# Designing a minibinder for the peptidase M20 domain-containing protein C757.05c

The target was the peptidase M20 domain-containing protein C757.05c of Schizosaccharomyces pombe.

Target sequence: GPLNFGYLSWGQHSILEQDSVQLISHQSLLPAGDNLISLHKSLVEIESLGGNEVNVSDFLKSYLESKGLTVELQRVSSNPTVRDNVYAYLGSQRNTKVVLTSHIDTVNPFLPYYIEGDKIHGRGSCDAKSSVAAQIFAMLELMSEGKVQEGDLSLLFVVGEEIDGIGMKTVANKLNADWEVAIFGEPTENKLGVGHKGNFRFDVYAHGKACHSGYPQEGFSAIEFLLRQCVKLMDTDLPKSKLLGPSTINIGTIEGGAAANILAAEAKAEVFIRVAEDIETIRDIAEDLFDTEHSEIKVIQYSPPQYLDYDIPGMDTVVLAYATDIPYLSDRKMKIYLFGPGSIREAHGPNEYVTFSQLFEGLNGYKRMVMYNLR

Starting binder sequence: DKVEIEVEYNGRTFRYYFETPEKAIRFILRLLERIAKRGAKEVTIEVTSEDPEALERLAEEIIEALEKLGYKSVEITVEGNKVTITAKE

Predicted starting complex, target first:
């Protein structure tokens, strides 16, 4: 009925409460172990902290084979543990028009699975096992509806996204599968990601000459120099993107000196720029200010912004503040989408959860995105 | 008053957004100096603005800068609220 699990894919749901039924009758409408919620539960209950993903990979191989898919495990590493990506498709055609992809590792620490009201708690329940489960059921439902066939759609689940990116890097270099469209799963609140800013992180080391502060002409203050250059950086109008908004500057730390009555011989700042556009020009600006006779830069992170496809009618959009594995595939000629259940704000925290409605809306979103791109 | 600028050189395209023509002018002039220093043989700049006076001013500043930087062939196309400037060494 309308209230009984009506938006679940295999039959008609429900939950209920109340009244609505003797909640679990002797004839459950949900097949045990073979629905979106039960798959999600199985995935979340398998611990897959980064670097320790083998059990979830093995589970996925068995599960997907049981659904009639051809499954390849791609060995990423064997040391210290086996780490396998999972690539699945219909029949023998490894190249498909669309690939649905998500990562299967989670951040630390492990959090147990439990349900509280409409929330499904557990480490990875949102990021990104919600996307994994929803993507799998999108494919299974489209198969059962006769809407996809060999060569149309594949599934790609990778290790290591939260720590080293080695899973998707190995895909890019060694899987040798071609796609026209990739749909990446991450928590976007079921909105199309339009892009994310790049990251430019660097340290600045300033050098001076110590002397008594009463005779500053006999020395050179590293702190004063560094402060002045940091102010110049903060006053610079950095590139702004219509789509991604402004580039932003954070002087995250600043330190130096030995004592109040001594000009500082050394100073250091840690700088993080969120890049909206043209990271090369931003680097040139930073080098003009800080790669001088009085200082040098050490680059820690240097990744350009990523722009994405969002051309699916009727779907809301969002600009994302977090990085993904997408850049490993960004040099290919294909459409790239980013979409998935839940919010990143809850995902890495101590109370990670996703809601039932977010999971089912995500499932329907993936089906819509696949069908749009198979037209 | 708002300005969008697209710049293409060496097979790469960058898209910038500015809240005022003054910010756009300051940025683009410095960018063109950097592009010329990088040895770009051809640069294409597309300026979009709903303010015709800002569009004309930006175009004039960009053309003057390109000539000073040594670009000898400068072609201009105007289409509504857009000006496209292509410069070649």
């Amino acid at each position: 009925g309308p209230l009984n699990f009506g938006y679940l894919s295999w039959g008609q749901h429900s939950i209920l409460e109340q009244d609505s039924v003797q909640l679990i009758s002797h004839q459950s409408l949900l097949p045990a172990g073979d629905n979106l919620i039960s798959l999600h539960k199985s995935l979340v209950e398998i611990e897959s902290l980064g670097g320790n993903e083998v059990n979830v990979s093995d589970f996925l191989k068995s599960y997907l084979e049981s659904k009639g898919l051809t499954v390849e495990l791609q060995r990423v590493s064997s040391n210290p543990t086996v780490r396998d990506n999972v690539y699945a498709y219909l029949g023998s055609q490894r190249n498909t028009k669309v690939v649905l992809t998500s990562h299967i590792d989670t951040v630390n620490p492990f959090l147990p699975y439990y349900i509280e009201g409409d929330k499904i708690h557990g480490r990875g329940s949102c990021d990104a096992k919600s996307s994994v489960a929803a993507q799998i059921f999108a494919m299974l439902e489209l198969m059962s509806e006769g809407k996809v066939q060999e060569g149309d759609l594949s599934l790609l689940f990778v290790v290591g996204e939260e720590i080293d990116g080695i899973g998707m890097k190995t895909v890019a270099n060694k899987l040798n599968a071609d796609w026209e469209v990739a749909i990446f799963g991450e928590p976007t609140e079921n909105k199309l990601g339009v892009g994310h800013k790049g990251n430019f992180r660097f340290d600045v080391y300033a050098h001076g000459k110590a002397c008594h502060s009463g005779y500053p002409q006999e020395g050179f203050s590293a702190i004063e120099f560094l402060l002045r250059q940091c102010v110049k950086l903060m006053d610079t109008d950095l590139p702004k993107s219509k789509l991604l908004g402004p580039s932003t500057i954070n002087i995250g730390t600043i330190e130096g000196g030995a004592a109040a009555n001594i000009l500082a011989a050394e100073a250091k700042a840690e700088v993080f720029i969120r890049v909206a556009e043209d990271i090369e020009t931003i680097r040139d600006i930073a080098e003009d200010l800080f790669d001088t006779e009085h200082s040098e830069i050490k680059v820690i992170q240097y990744s350009p912004p990523q722009y994405l496809d969002y051309d699916i009618p009727g779907m809301d959009t969002v600009v994302l503040a977090y990085a993904t594995d997408i850049p490993y595939l960004s040099d290919r000629k294909m459409k790239i989408y980013l979409f998935g259940p839940g919010s990143i704000r809850e995902a890495h925290g101590p109370n990670e959860y996703v809601t039932f409605s977010q999971l089912f809306e995500g499932l329907n979103g993936y089906k819509r995105m696949v069908m749009y791109n198979l037209r | 008053d708002k300005v969008e600028i697209e710049v293409e050189y060496n097979g790469r395209t960058f898209r910038y957004y500015f809240e005022t023509p003054e910010k756009a002018i300051r940025f683009i002039l410095r960018l063109l100096e950097r592009i010329a220093k990088r040895g770009a043989k051809e640069v294409t700049i597309e300026v979009t603005s709903e303010d015709p006076e800002a569009l004309e001013r930006l175009a004039e500043e960009i053309i003057e800068a390109l000539e000073k930087l040594g670009y000898k062939s400068v072609e201009i196309t105007v289409e509504g609220n857009k000006v496209t400037i292509t410069a070649k060494e």

Every structure and every effect on binding described here came from computation, not from experiment.

## The binder's first two strands

The first variant carried Y9N, in strand 1. The starting design had no reliable placement on the target, so Tyr9 had no assignable contacts. Y9N was predicted to weaken binding. The variant could not be placed either, leaving no contacts to explain the decline, and the starting sequence remained the working design.

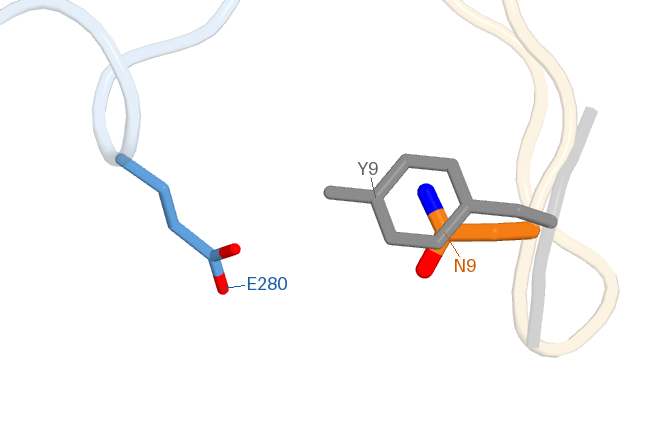
Y9N near target Glu280, with the old side chain in gray, the new one in orange and the target in blue. Only one of the repeated predictions is pictured each time, with dashes for its possible hydrogen bonds; the text follows the consensus of the predictions, so the two can differ.

Next, R15E reversed a charge in strand 2, where Arg15 likewise had no defined partner. Following R15E, the target was expected to be bound better than by the working design. The binder now took up a definite position, with Glu15 making a backbone hydrogen bond to target Glu277. Removing a positive charge may have helped the strand settle, although a backbone bond does not explain a preference for glutamate. R15E was carried forward.

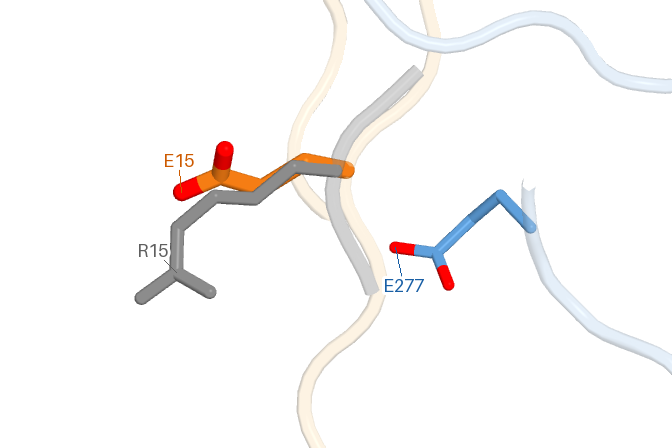
R15E beside target Glu277.

Y17E replaced a strand 2 tyrosine that lay against target Lys240 and Lys242 and shared a main-chain hydrogen bond with Lys240. In silico, the variant's affinity declined steeply relative to the working design, and no dependable complex emerged. Glutamate might seem a natural partner for two lysines, but their long hydrocarbon stems probably favored a flat aromatic ring. Tyr17 stayed.

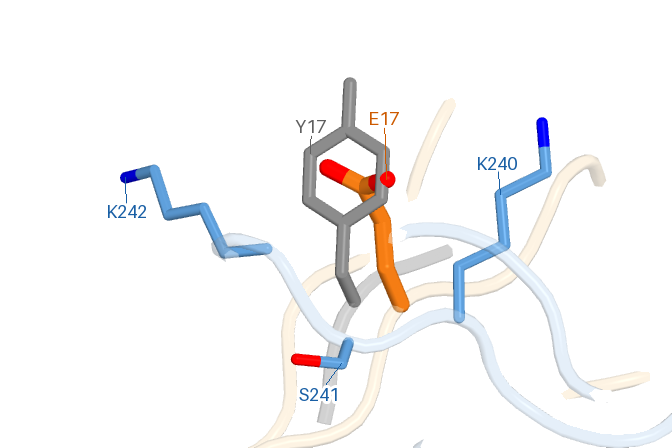
Y17E with target Lys240, Ser241 and Lys242.

F14Y added a hydroxyl to the strand 2 ring that rested on target Asp278. With this change, the working design was predicted to be roughly matched as a binder. Tyr14 touched both Glu277 and Asp278 of the target. Elsewhere, binder Glu4 reached target Lys242, and binder Arg34 formed a salt bridge with target Asp284. These extra contacts apparently added little, and Phe14 was retained.

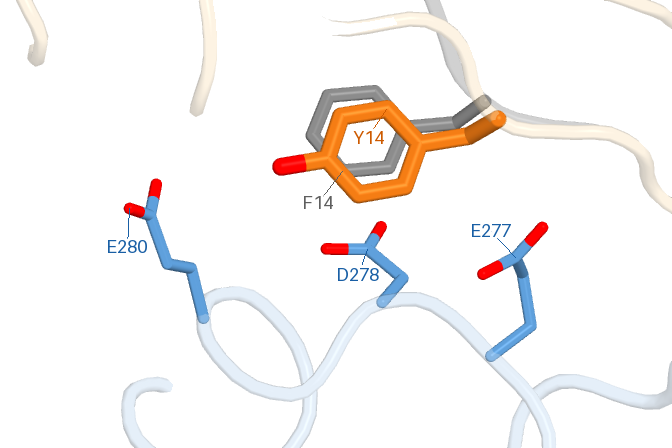
F14Y among target Glu277, Asp278 and Glu280.

## Helix 1 and the neighboring sheet

E33R reversed the charge of a helix 1 residue that had no lasting contact with the target. It seemed to leave the computed affinity where it was. Arg33 found no steady partner either, which may explain the indifference. Binder Phe14 did meet target Glu277, binder Phe18 met target Pro239, and binder Arg38 hydrogen-bonded to the backbone of target Glu280. The change was not adopted.

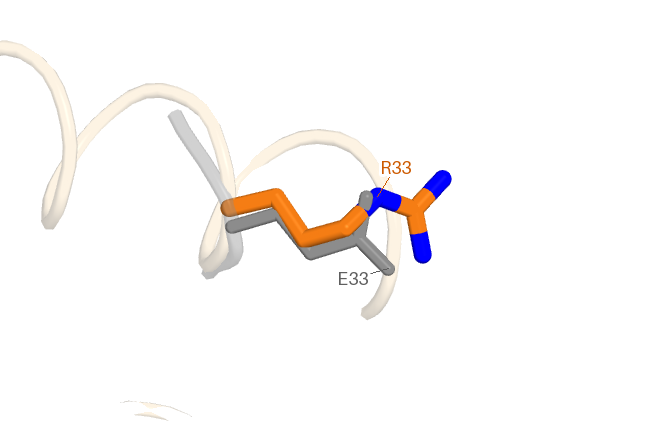
E33R, with no target residue near enough to be drawn.

The next variant combined E15T in strand 2 with R26Y in helix 1. Glu15 had made the backbone bond to target Glu277, and Arg26 a salt bridge with target Asp237. The pair weakened predicted binding, and the binder's position became uncertain. Disturbing either polar contact could have been responsible, and both changes were set aside.

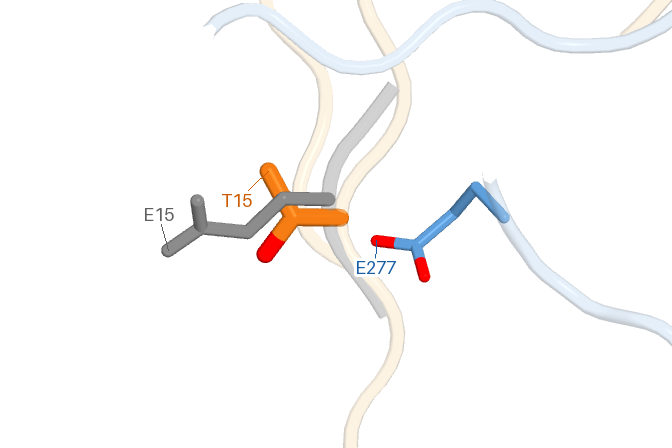
E15T beside target Glu277.

A24S and R30I in helix 1 were then tried with E46T in strand 3. Of the original residues, only Arg30 held the target steadily, through a salt bridge with Asp288. Following these changes, the target was expected to be bound far worse than by the working design. No trustworthy placement remained. Loss of the salt bridge was one possible cause, but altered packing or charge within the binder was another. The working design stood.

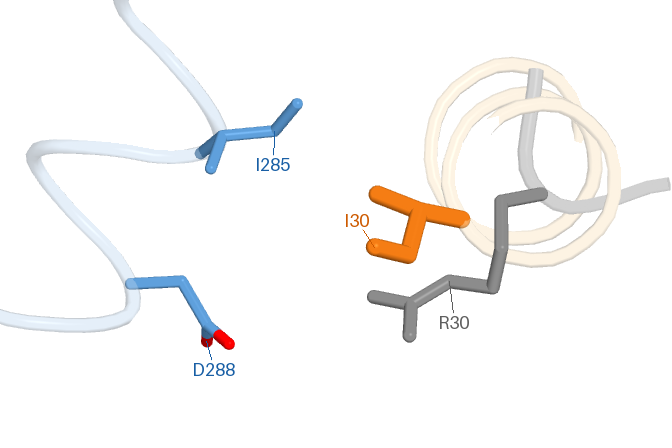
R30I with target Ile285 and Asp288.

R26Y returned alongside K2E, in the loop at the binder's N-terminus. Lys2 had no regular partner, whereas Arg26 still paired with target Asp237. In silico, this variant's affinity improved over the working design. Neither new residue made a persistent contact, but binder Glu4 came against target Lys242, and binder Phe14 against target Glu277. A less positive binder may have sat more comfortably near the target's lysines, though neither change could be credited separately. Both were carried forward.

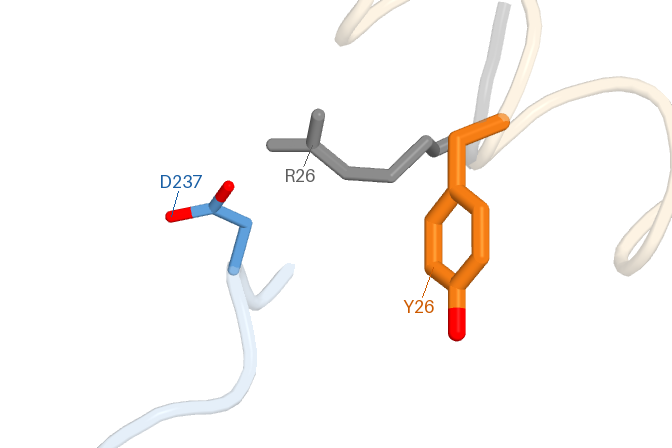
R26Y near target Asp237.

Y9H and Y17Q replaced two tyrosines of the sheet. Tyr9 only grazed target Glu280, while Tyr17 bonded to the main chain of target Lys240 and leaned on Lys242. With these changes made, the working design was predicted to be much the better binder. The variant had no well-defined binding position and was dropped. Y9H clouded the attribution, but the resemblance to Y17E suggested that a flexible polar side chain could not stand in for the ring at position 17.

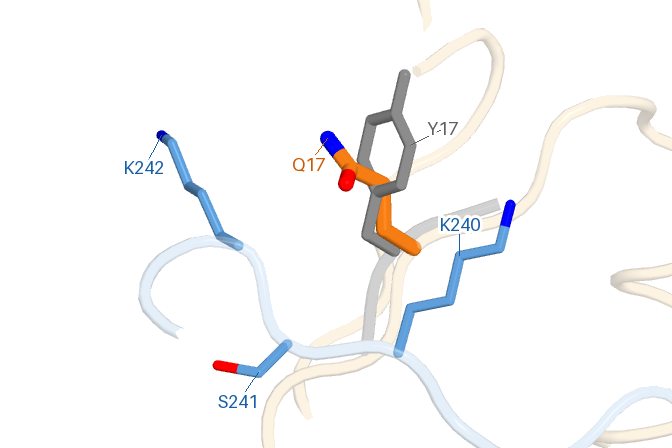
Y17Q with target Lys240, Ser241 and Lys242.

Another variant joined R12E in strand 2 to L29K and R30I in helix 1. Arg12 formed a salt bridge with target Glu280, while neither Leu29 nor, by this stage, Arg30 engaged the target consistently. The changes appeared to leave the modelled affinity far higher.

The binder shifted, and Ile30 nestled against Asp284, Ile285 and Asp288 on a target helix. Binder Phe18 settled onto target Asp237, Leu238 and Pro239. In exchange, binder Glu4 left target Lys242, and binder Phe14 left target Glu277 and Asp278. Glu12 and Lys29 had no stable partners. Burial of nonpolar surface around target Ile285 and Pro239 plausibly drove the gain. However, R30I had also belonged to a much poorer variant, so any benefit from it probably depended on the surrounding sequence. All three changes entered the working design.

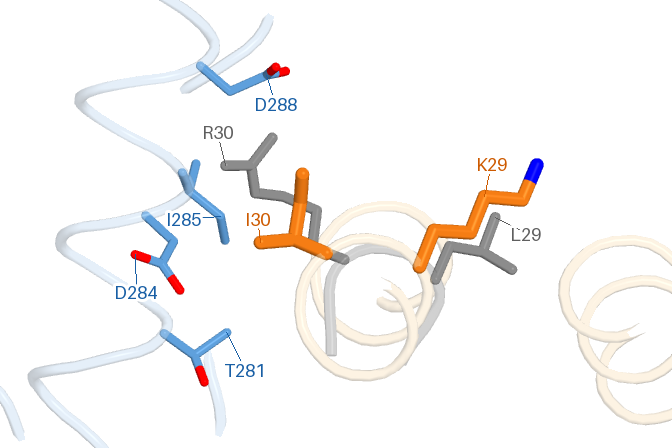
R30I and L29K with target Thr281, Asp284, Ile285 and Asp288, the old binder being laid onto the new pose.

## Around target Asp237 and the 280–289 helix

T20N, in the loop before helix 1, was paired with E33R. Thr20 touched target Asp237 and made a backbone hydrogen bond to it, while Glu33 remained unengaged. The pair had essentially no effect on predicted binding. Asn20 preserved both contacts, as suited a bond made through the backbone. Arg33 gained a salt bridge with target Asp288, perhaps too exposed to water to contribute much. Neither change was kept.

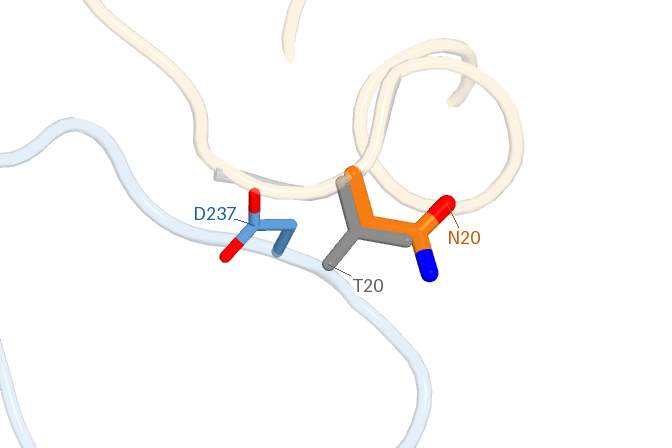
T20N beside target Asp237.

E33R was next combined with the reversion K29L and with T86V in strand 5. None of the replaced residues had a steady hold on the target. Following these changes, the target was expected to be bound about as well as by the working design. Arg33 again paired with target Asp288, while Leu29 and Val86 found no partners. Binder Tyr16 gained contact with target Glu277 as binder Tyr17 lost it with target Lys242, possibly an even trade. The working design was left unchanged.

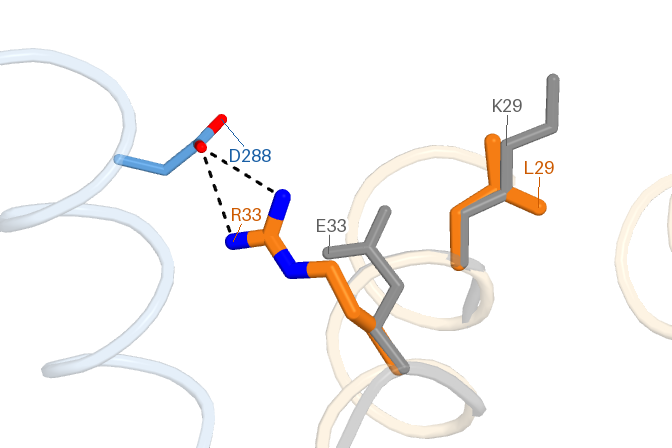
E33R and K29L with target Asp288.

A24R and I30K put two positive charges into helix 1. Ala24 had just brushed target Asp237, and Ile30 sat against target Asp284, Ile285 and Asp288. In silico, the variant's affinity fell far below that of the working design.

Both new residues nevertheless formed salt bridges, Arg24 with target Asp237 and Lys30 with target Asp288, and Lys30 still touched Ile285. Other contacts appeared too, including a hydrogen bond from binder Thr20 to target Asp237. Yet Thr20 no longer packed against that aspartate, binder Lys23 lost its main-chain bond to it, and binder Glu19 lost its salt bridge with target Lys240. The bulky arginine may have crowded the target loop, or lysine may have covered Ile285 less well. The variant was discarded.

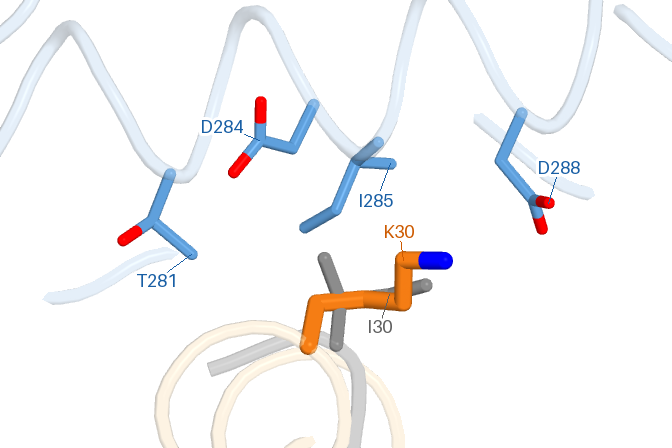
I30K with target Thr281, Asp284, Ile285 and Asp288.

L31F in helix 1 was tried with E46T in strand 3. Leu31 made only glancing contact with target Asp278 and Thr281, and Glu46 had no consistent partner. With these changes in place, the working design was predicted to be the better binder. Phe31 merely skimmed the same two residues, although binder Tyr16 reached target Glu277. The contacts did not explain the decline, and neither change was retained.

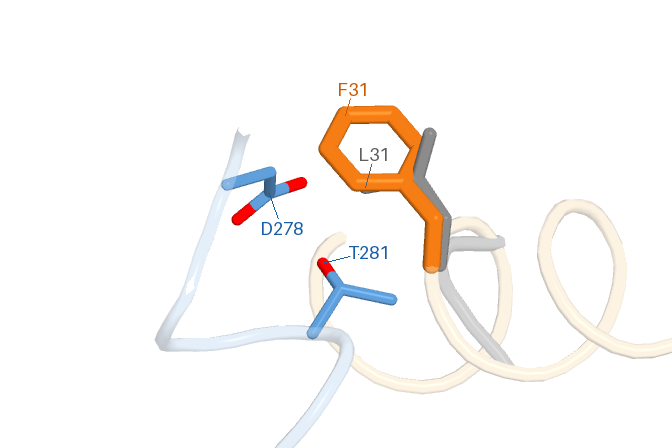
L31F near target Asp278 and Thr281.

## The interface as a whole

The best design carried K2E, R12E, R15E, R26Y, L29K and R30I. It was predicted to bind far better than the starting design, through a confidently modelled interface.

Final binder sequence: DEVEIEVEYNGETFEYYFETPEKAIYFIKILLERIAKRGAKEVTIEVTSEDPEALERLAEEIIEALEKLGYKSVEITVEGNKVTITAKE

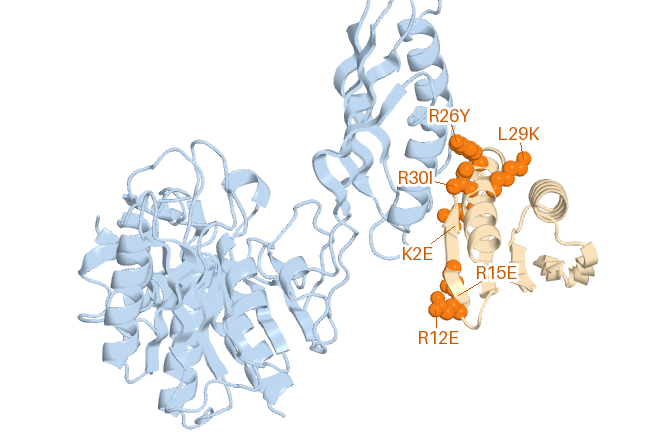
The whole final complex, with the target in pale blue, the binder in pale orange and side chains that differ from the start as orange spheres.

The predictions favored a binder that gripped two parts of the target. Along the stretch from Asp235 to Lys242, they favored aromatic rings and backbone hydrogen bonds. Binder Tyr16 and Phe18 covered target Pro239, and binder Tyr17 lay along target Lys240 and Lys242. Binder Glu19, Thr20 and Lys23 made backbone bonds to target Asp237, while binder Glu2 and Glu19 supplied negative charge for target Lys240.

Against the target helix, they favored a nonpolar center with a charged edge. Binder Tyr26, Phe27 and Ile30 surrounded target Ile285, with Tyr26 also hydrogen-bonding to target Asp288. Binder Arg34 paired with target Asp278, Glu280 and Asp284, and binder Arg38 with Glu280.

The predictions argued against trading the binder's Tyr17 ring for a flexible polar side chain, and against placing long basic residues at positions 24 and 30 together. An added salt bridge from position 33 brought no evident gain. Acidic as this target surface was, the predictions favored preserving close packing and backbone bonds over adding positive charge.